# Antibody substitutions against a PemK/MazF family toxin

The target is a type II toxin-antitoxin system PemK/MazF family toxin from Pseudomonadota.

Target sequence: MKRGEVYRYNYLWGHEAERGEESGRKIRRVCLMMEVNGWLYLFPISSRVPRPAEPGTERIYEIIPETERRRVGLGADKTSHLVLDDYNRVRPDELYDFESTTPVGTFSSRFLEKVARRFLEAMRERRPIAGLSRR

Starting antibody Fv, with heavy (HC) and light (LC) chains each numbered sequentially: VH: EVQLQQSGAELVKAGASVKLSCPASGLDVTDNSSHWVKQRPEQGLEWIGRIFPGNGTTKFDPKFQGKATITADTSSNTAYLQLSSLTSEDTAVYYCARDTEFGLEYWGQGTTLTVSS VL: DIQMTQSSSSFSVSLGDRVTITCKATEDLIIFLAWYQQKPGSAPRLLISGAEIPATGVPSRFSGSGSGKDYTLSITSLQTEDVATYYCQQDFDTPKTFGGGTKLEIK

Modelled complex:
């Protein structure tokens, strides 16, 4: 598994976990963006970004350009977002929630640079980020 | 405050083994990977390897395969580096460090190892 | 394995100078490169993360830039406390290799 690869994965959102849900509601595309402390960090791709819990706060995401959508099998006519303030992390030896360990595609280095930088900046600035550890 | 207090200097004969320790406070050994870094006199930094303490899995630079063993003890919040079959090439300062999303953010003071013939 | 090359092993510098230190990787790191400062007798200190994000407490005269295979660390208005050896490290893949270091020396 390599950075920039996109997988089909049972993604669990932070707000779902807060409500006591233990598995995601559907399989969605996720981007493996980084490895930290032996965890693989998986970021969800969504056509809709969940609303922030508090007024005046904004979600952190990037609109996925058409050229990047084609790389990962997303439709040309659909707006898609890579959400950067919600992630699941997994151990490389515990990939139970993956539909397949074969990637559906890979984002370009240029796009990964943009999204990785934005995530790390958000972390340094201590912006609200929902991280879940999955088995 | 995060502190990594490494064990004291070691003088060891060639052919022997040594085990260096890195007890930590302010961080749980299970929360952050423990890394070990070698620095020979007047030379640069060499990444030896790391341990993920949750399940004890390790990764090493191929140059240290068979030379280095990395372990952790969650009850004492301590990471260890064991070096076997010591030679003069192993004379160095050894640092422990803990990584975060930003890199090796926390460092120990280093342990000087001297290997005598 | 990814090799990291710092083109200069040392620089002779004057106080107040602008100093630029370069680091080249054999593979595309995206932005997963860190810079460390090491003073004699001390452990390294994380200075810059993700090619350009300063660690907490790092003076504003330090900046990083680059992506892909080519990275720079810049110091504007060099101070006496900046005399040290500077290392890049790729944080992209294991082994997490370091550059050879660049030592700053006052003229």
């Amino acid at each position: 598994m390599k950075r920039g690869e996109v997988y089909r994965y049972n993604y669990l959102w932070g707000h779902e976990a807060e409500r006591g849900e233990e598995s995601g509601r559907k399989i969605r595309r996720v981007c493996l963006m980084m490895e930290v402390n032996g965890w693989l960090y998986l970021f969800p791709i969504s056509s809709r970004v969940p609303r922030p819990a508090e007024p005046g706060t904004e979600r952190i995401y990037e609109i996925i350009p058409e050229t990047e959508r084609r790389r990962v099998g997303l439709g040309a006519d659909k707006t898609s977002h890579l959400v950067l303030d919600d992630y699941n992390r997994v151990r490389p030896d515990e990939l139970y929630d993956f539909e397949s360990t074969t990637p559906v595609g890979t984002f370009s280095s240029r796009f990964l640079e943009k999204v990785a930088r934005r995530f790390l900046e958000a972390m340094r600035e201590r912006r609200p980020i929902a991280g879940l550890s999955r088995r | 405050e995060v502190q990594l207090q490494q064990s004291g200097a070691e003088l060891v004969k060639a052919g022997a083994s040594v085990k260096l320790s890195c007890p930590a406070s302010g961080l749980d050994v299970t929360d952050n990977s423990s890394h070990w870094v070698k620095q020979r006199p007047e030379q640069g930094l060499e990444w030896i390897g790391r341990i993920f303490p949750g399940n004890g899995t390790t990764k090493f630079d191929p140059k240290f395969q068979g030379k280095a063993t990395i372990t952790a003890d969650t009850s004492s919040n301590t990471a260890y580096l064991q070096l076997s079959s010591l030679t003069s090439e192993d004379t160095a300062v050894y640092y422990c460090a803990r990584d975060t999303e930003f890199g090796l953010e926390y460092w120990g003071q280093g342990t000087t190892l001297t290997v005598s013939s | 394995d990814i090799q990291m090359t710092q083109s200069s092993s040392s620089f002779s510098v004057s106080l107040g100078d602008r100093v630029t230190i370069t680091c080249k990787a054999t593979e595309d790191l995206i932005i997963f490169l860190a810079w460390y400062q090491q003073k004699p007798g001390s452990a390294p200190r994380l200075l810059i993360s993700g090619a350009e994000i300063p660690a907490t407490g790092v003076p504003s005269r330090f900046s990083g830039s680059g992506s892909g295979k080519d990275y720079t660390l810049s110091i504007t208005s060099l101070q006496t406390e900046d005399v040290a050896t500077y290392y890049c490290q790729q944080d992209f893949d294991t082994p997490k290799t370091f550059g050879g270091g660049t030592k700053l020396e006052i003229k």

All structures and outcomes here are computed predictions, not laboratory measurements.

## CDR-H2 and the Arg91 loop

What does HC G54Y do? HC Gly54, in CDR-H2, has no steady contact with the target. The variant comes out ahead in the prediction and becomes the parent. The tyrosine rests against the target's Arg91, although a salt bridge from HC Arg50 to target Glu35 disappears. The ring probably helps by giving arginine's long, flat-ended side chain a surface to lie on.

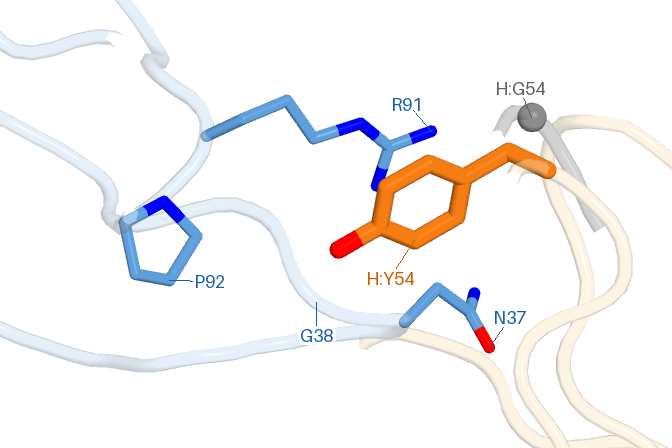
HC G54Y near target Asn37, Gly38, Arg91 and Pro92, with the old residue gray, the new one orange and the target's residues blue. Dashes in these pictures mark polar contacts in a single prediction; the description keeps to bonds found in a majority of the models.

## CDR-L2 and the target helix

How does LC A55V fare? LC Ala55 only grazes Arg124, on a target helix. The substitution is predicted to be very damaging. Valine makes no steady target contact, while HC Glu101 loses Met34, HC Phe102 loses Leu120, and HC Glu105 loses its salt bridge to Arg124. The branched side chain may displace neighboring CDR-H3.

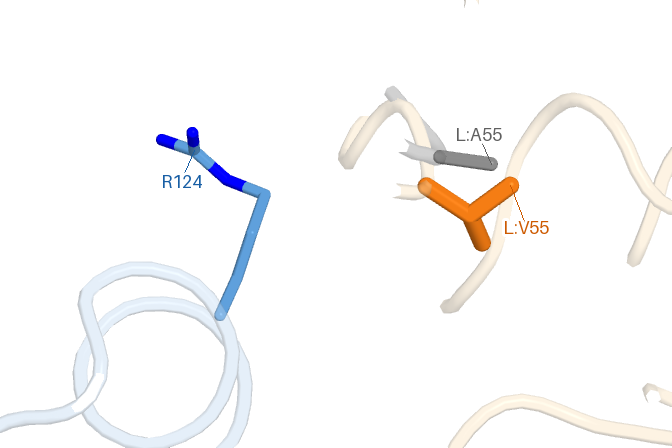
LC A55V with target Arg124.

And what about LC I53L? LC Ile53 lies against Leu120, Glu121 and Arg124 on the same helix. Leucine is predicted to be tolerated, with no real gain, so the parent stays. It keeps Leu120 and Glu121 but lets go of Arg124; similar size and hydrophobicity may be enough here. The HC Glu101 contact with Met34 and the HC Glu105 salt bridge vanish again, so those losses alone are unlikely to explain the valine result.

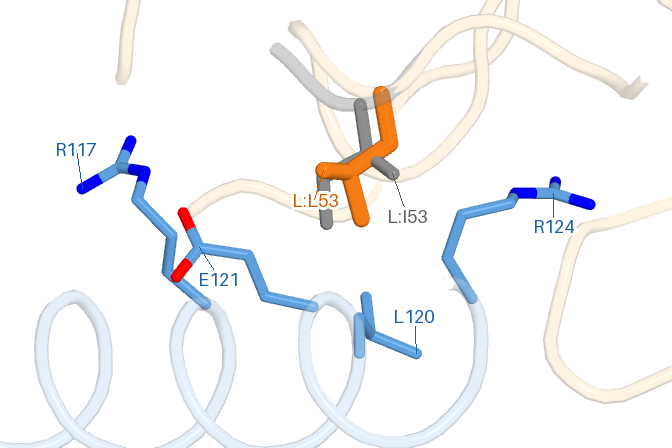
LC I53L with target Arg117, Leu120, Glu121 and Arg124.

## CDR-H3 and the patch around Tyr41

What happens when HC N32Q is combined with HC E101D? HC Asn32, in CDR-H1, brushes the target's Asn37. HC Glu101, in CDR-H3, sits against Met34, Val36, Tyr41 and Met123 and hydrogen-bonds to Tyr41. The pair comes out far behind in the prediction. No reliable bound arrangement emerges, leaving no contacts to interpret. Aspartate may be too short for this largely nonpolar patch, but either substitution could be responsible.

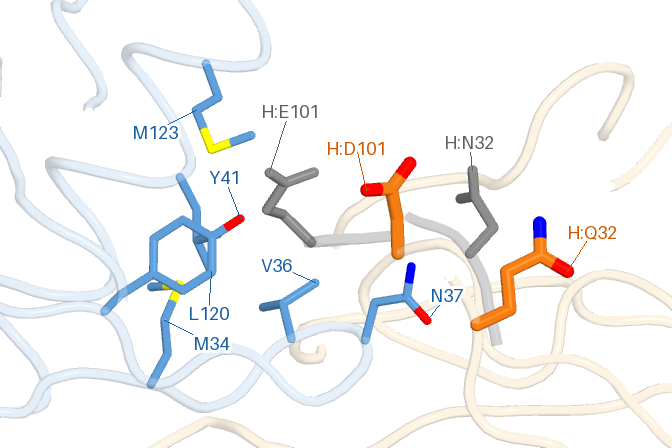
HC E101D and HC N32Q with target Met34, Val36, Asn37, Tyr41, Leu120 and Met123.

How does HC E101Y do on its own? It replaces the same glutamate, with its nonpolar neighbors and its bond to Tyr41. This variant is expected to be a weaker binder than the parent. Tyrosine touches the target's Val36, Tyr41, Phe119 and Met123 and hydrogen-bonds to Tyr41 and Tyr87, but it misses Met34. These plausible contacts do not explain the decline, though accommodating the hydroxyl might hold the ring in an awkward position.

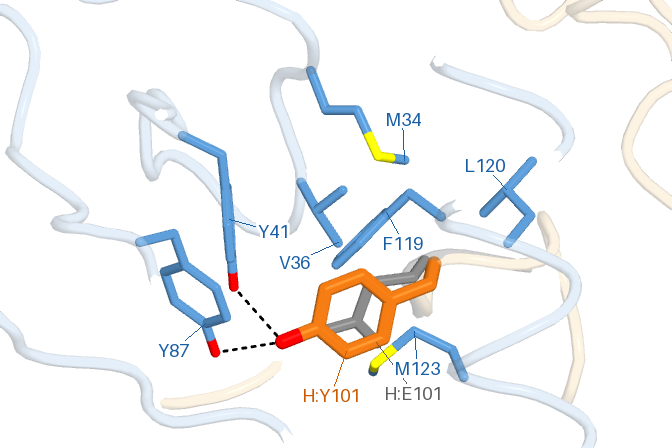
HC E101Y with target Met34, Val36, Tyr41, Tyr87, Phe119, Leu120 and Met123.

## The outer loops, from Arg3 to Asn37

What comes of pairing HC D31R with LC F92E? HC Asp31 has only slight contact with Asn37, while LC Phe92, in CDR-L3, leans on the target's Arg3 and forms a backbone hydrogen bond with it. The combination is computed to be strongly unfavorable. The new arginine still just skims Asn37, and the new glutamate keeps the backbone bond and adds a salt bridge to Arg3. Elsewhere, HC Glu101 loses Tyr41 and LC Asp28 loses its bond to Ser109. Either the charge reversal or the missing ring could outweigh the new ion pair.

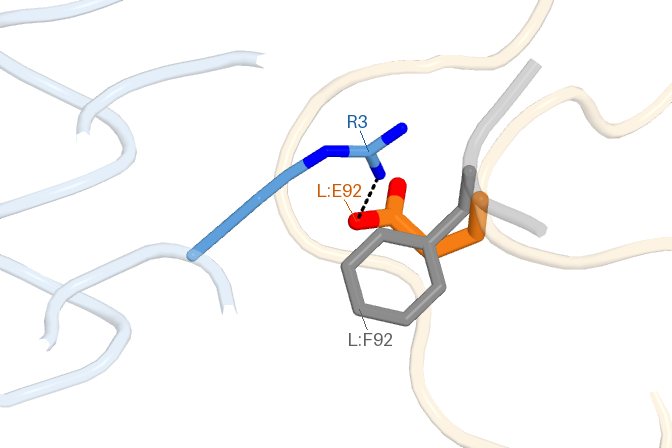
LC F92E with target Arg3.

What is the effect of HC S33L? HC Ser33, in CDR-H1, hydrogen-bonds to the target's Asn37, through both backbone and side-chain interactions. Leucine is predicted to be highly damaging. It presses against Asn37 and Gly38 without those bonds, and HC Glu101 separates from Met34 and Tyr41. A small polar side chain probably lets this target loop approach more closely than a bulky nonpolar one does.

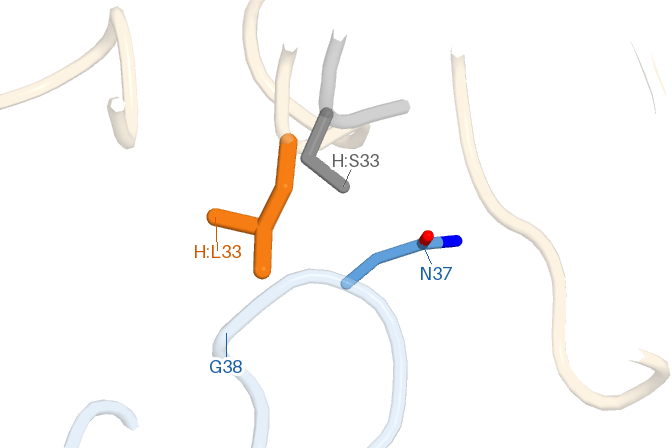
HC S33L with target Asn37 and Gly38.

Where does LC I31N land? LC Ile31, in CDR-L1, spans Glu113, Ala116 and Arg117 on the target helix. The variant comes out behind in the prediction. Of those residues, asparagine touches only Glu113. Neighboring light-chain residues pick up contacts, but LC Ser67 loses its bond to Glu113 and LC Asp28 moves near that like charge. Isoleucine likely does a better job of covering alanine and the nonpolar stems of the charged side chains.

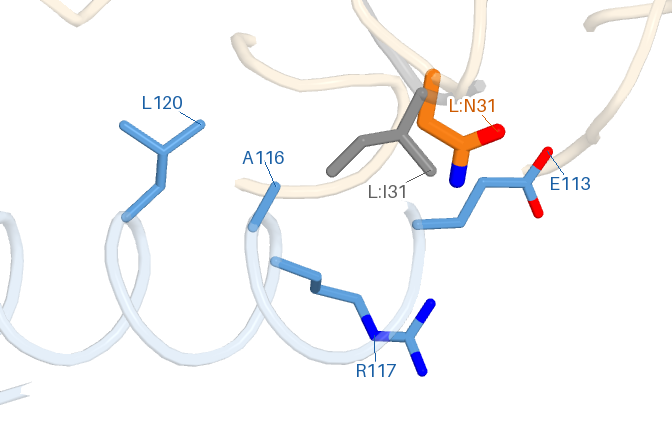
LC I31N with target Glu113, Ala116, Arg117 and Leu120.

## The heavy-chain loops and the Met34 surface

What does HC Y54H change? The parent's HC Tyr54 rests on the target's Arg91. The swap is computed to be roughly neutral and is not kept. Histidine maintains that contact, and the salt bridge between HC Arg50 and Glu35 returns. A smaller flat ring seems to serve just as well.

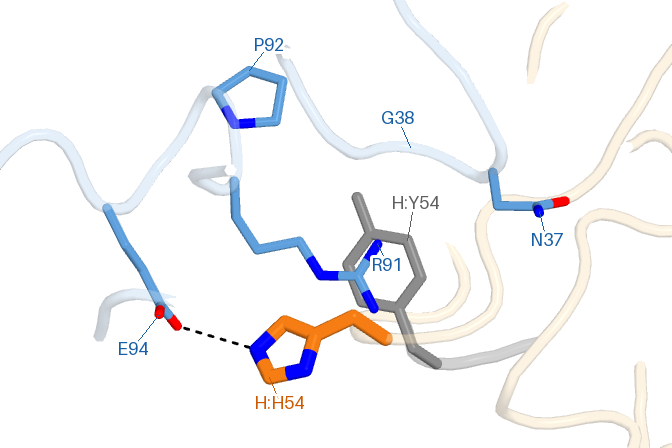
HC Y54H with target Asn37, Gly38, Arg91, Pro92 and Glu94.

How do HC S33P and HC E101Q behave together? The serine hydrogen-bonds to Asn37, and the glutamate bonds to Tyr41 amid Met34, Val36 and Met123. A much weaker binder is expected. The prediction cannot settle on a convincing complex. Proline removes both a hydroxyl and a backbone NH, which could disrupt recognition of Asn37, but its effect cannot be separated from glutamine's.

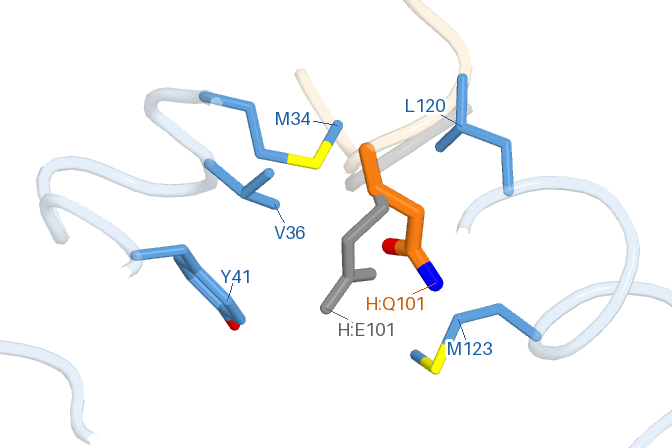
HC E101Q with target Met34, Val36, Tyr41, Leu120 and Met123.

What about HC F102L together with LC F32W? HC Phe102, in CDR-H3, covers the target's Leu120, Met123 and Arg124, and LC Phe32, in CDR-L1, meets Arg3 and Met34. The variant is computed to be unfavorable. Tryptophan extends its reach to Leu112 and Ala116, but leucine retains only Leu120. The links from HC Glu105 to Arg124 and from LC Asp28 to Ser109 also go. Reduced coverage of the helix is one possible cause, and crowding by tryptophan is another.

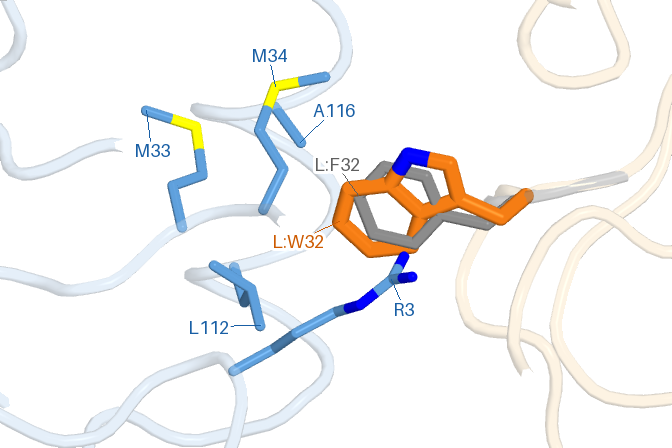
LC F32W with target Arg3, Met33, Met34, Leu112 and Ala116.

What follows from HC D31E plus HC E101F? The aspartate sits at the fringe of Asn37, while the glutamate occupies the patch formed by Met34, Val36, Tyr41 and Met123. The pair is predicted to be advantageous, and both substitutions enter the parent. HC Glu31 makes a backbone hydrogen bond with Asn37 and a salt bridge to Arg89, probably thanks to its extra length. HC Phe101 gives up the hydrogen bond to Tyr41 but keeps the whole patch and adds Phe119. Unlike tyrosine, it holds on to Met34 and has no hydroxyl to satisfy. Both changes look sensible, though neither is tested alone.

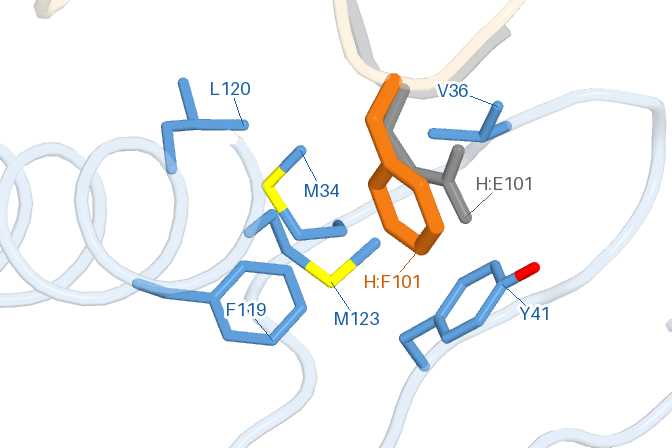
HC E101F with target Met34, Val36, Tyr41, Phe119, Leu120 and Met123.

## CDR-H3 and its light-chain neighbors

What do HC D99Q and LC A51V bring? HC Asp99, in CDR-H3, has a backbone hydrogen bond with the target's Asn37, and LC Ala51, in CDR-L2, makes no lasting target contact. This variant is expected to be a stronger binder, so it takes over as the parent. Glutamine preserves the bond and also nestles against Asn37, while valine stays out of contact. LC Asp28 loses Ser109, and LC Lys96 no longer sits near the like-charged Arg3. A closer fit at Asn37 may help, but so might an indirect effect of valine on the light-chain loops.

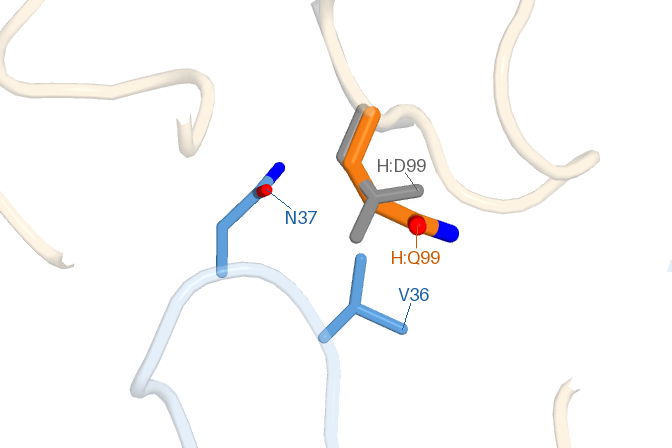
HC D99Q with target Val36 and Asn37.

How does the design respond to HC Y54F with LC F32Y? HC Tyr54 contacts the target's Arg91, and LC Phe32 contacts Arg3 and Met34. The pair comes out about level in the prediction, leaving the parent in place. Both rings keep their partners; HC Phe54 adds Gly38, and LC Tyr32 hydrogen-bonds to the backbone of Met33. The rings appear to matter more than the hydroxyls, unless opposing effects cancel.

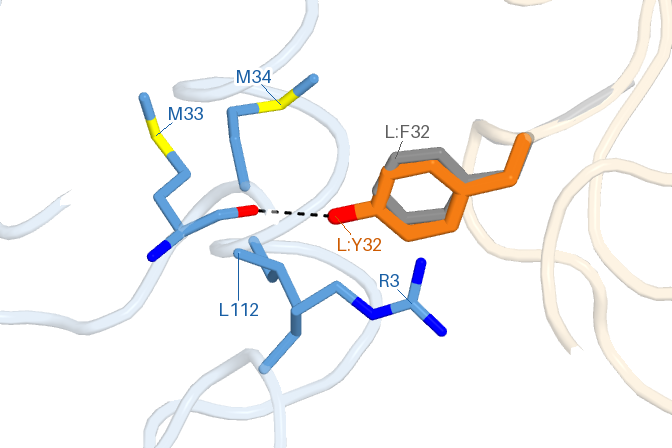
LC F32Y with target Arg3, Met33, Met34 and Leu112.

What is the result of HC F101S with LC P54L? In this parent, HC Phe101 touches the target's Met34, Val36, Tyr41, Phe119, Leu120 and Met123, and LC Pro54, in CDR-L2, has a backbone hydrogen bond with Arg124. The combination falls far behind in the prediction. Serine scarcely reaches Val36, and leucine has no stable contact. HC Phe102 shifts toward Met34 and Val36, and both it and HC Glu105 lose Arg124. An emptied hydrophobic patch and a loosened hold on Arg124 could each contribute.

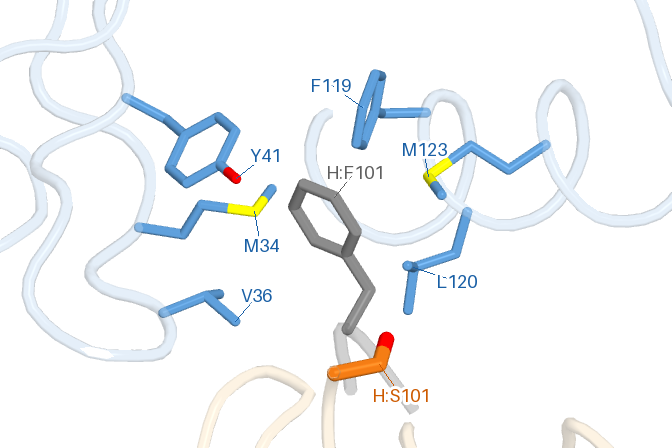
HC F101S with target Met34, Val36, Tyr41, Phe119, Leu120 and Met123.

## What this target wants from a binder

The best design carries HC D31E, G54Y, D99Q and E101F plus LC A51V. It comes out far ahead of the starting antibody in the prediction, with a confidently modelled interface.

Final sequence: VH: EVQLQQSGAELVKAGASVKLSCPASGLDVTENSSHWVKQRPEQGLEWIGRIFPYNGTTKFDPKFQGKATITADTSSNTAYLQLSSLTSEDTAVYYCARQTFFGLEYWGQGTTLTVSS VL: DIQMTQSSSSFSVSLGDRVTITCKATEDLIIFLAWYQQKPGSAPRLLISGVEIPATGVPSRFSGSGSGKDYTLSITSLQTEDVATYYCQQDFDTPKTFGGGTKLEIK

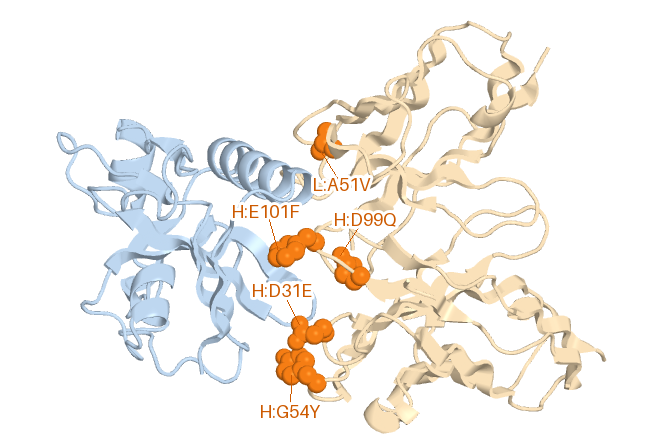
The final complex, with the target pale blue, the binder pale orange and side chains that differ from the start shown as orange spheres.

The predictions favor a hydrophobic center. HC Phe101 covers the patch where the target's Met34, Val36 and Tyr41 meet the helix, with HC Phe102 beside it. Along that helix, they favor isoleucine at LC position 31 and accept isoleucine or leucine at LC position 53.

Around the target's Asn37, they favor polar partners: a small serine at HC position 33, glutamine at HC position 99, and a glutamate at HC position 31 that also reaches Arg89. Arg91 is suited by a ring at HC position 54, whether tyrosine, histidine or phenylalanine. The best design also meets Arg3 with LC Phe32 and LC Phe92, and holds Arg124 through HC Glu105 and the LC Pro54 backbone.

The clearest things to avoid are leucine at HC position 33, valine at LC position 55, asparagine at LC position 31 and tyrosine at HC position 101. Small or short polar residues at that last position also look risky, though that evidence, like the support for HC Glu31, Gln99 and Phe101, comes from paired substitutions. An extra hydrogen bond or salt bridge does not by itself guarantee a better prediction.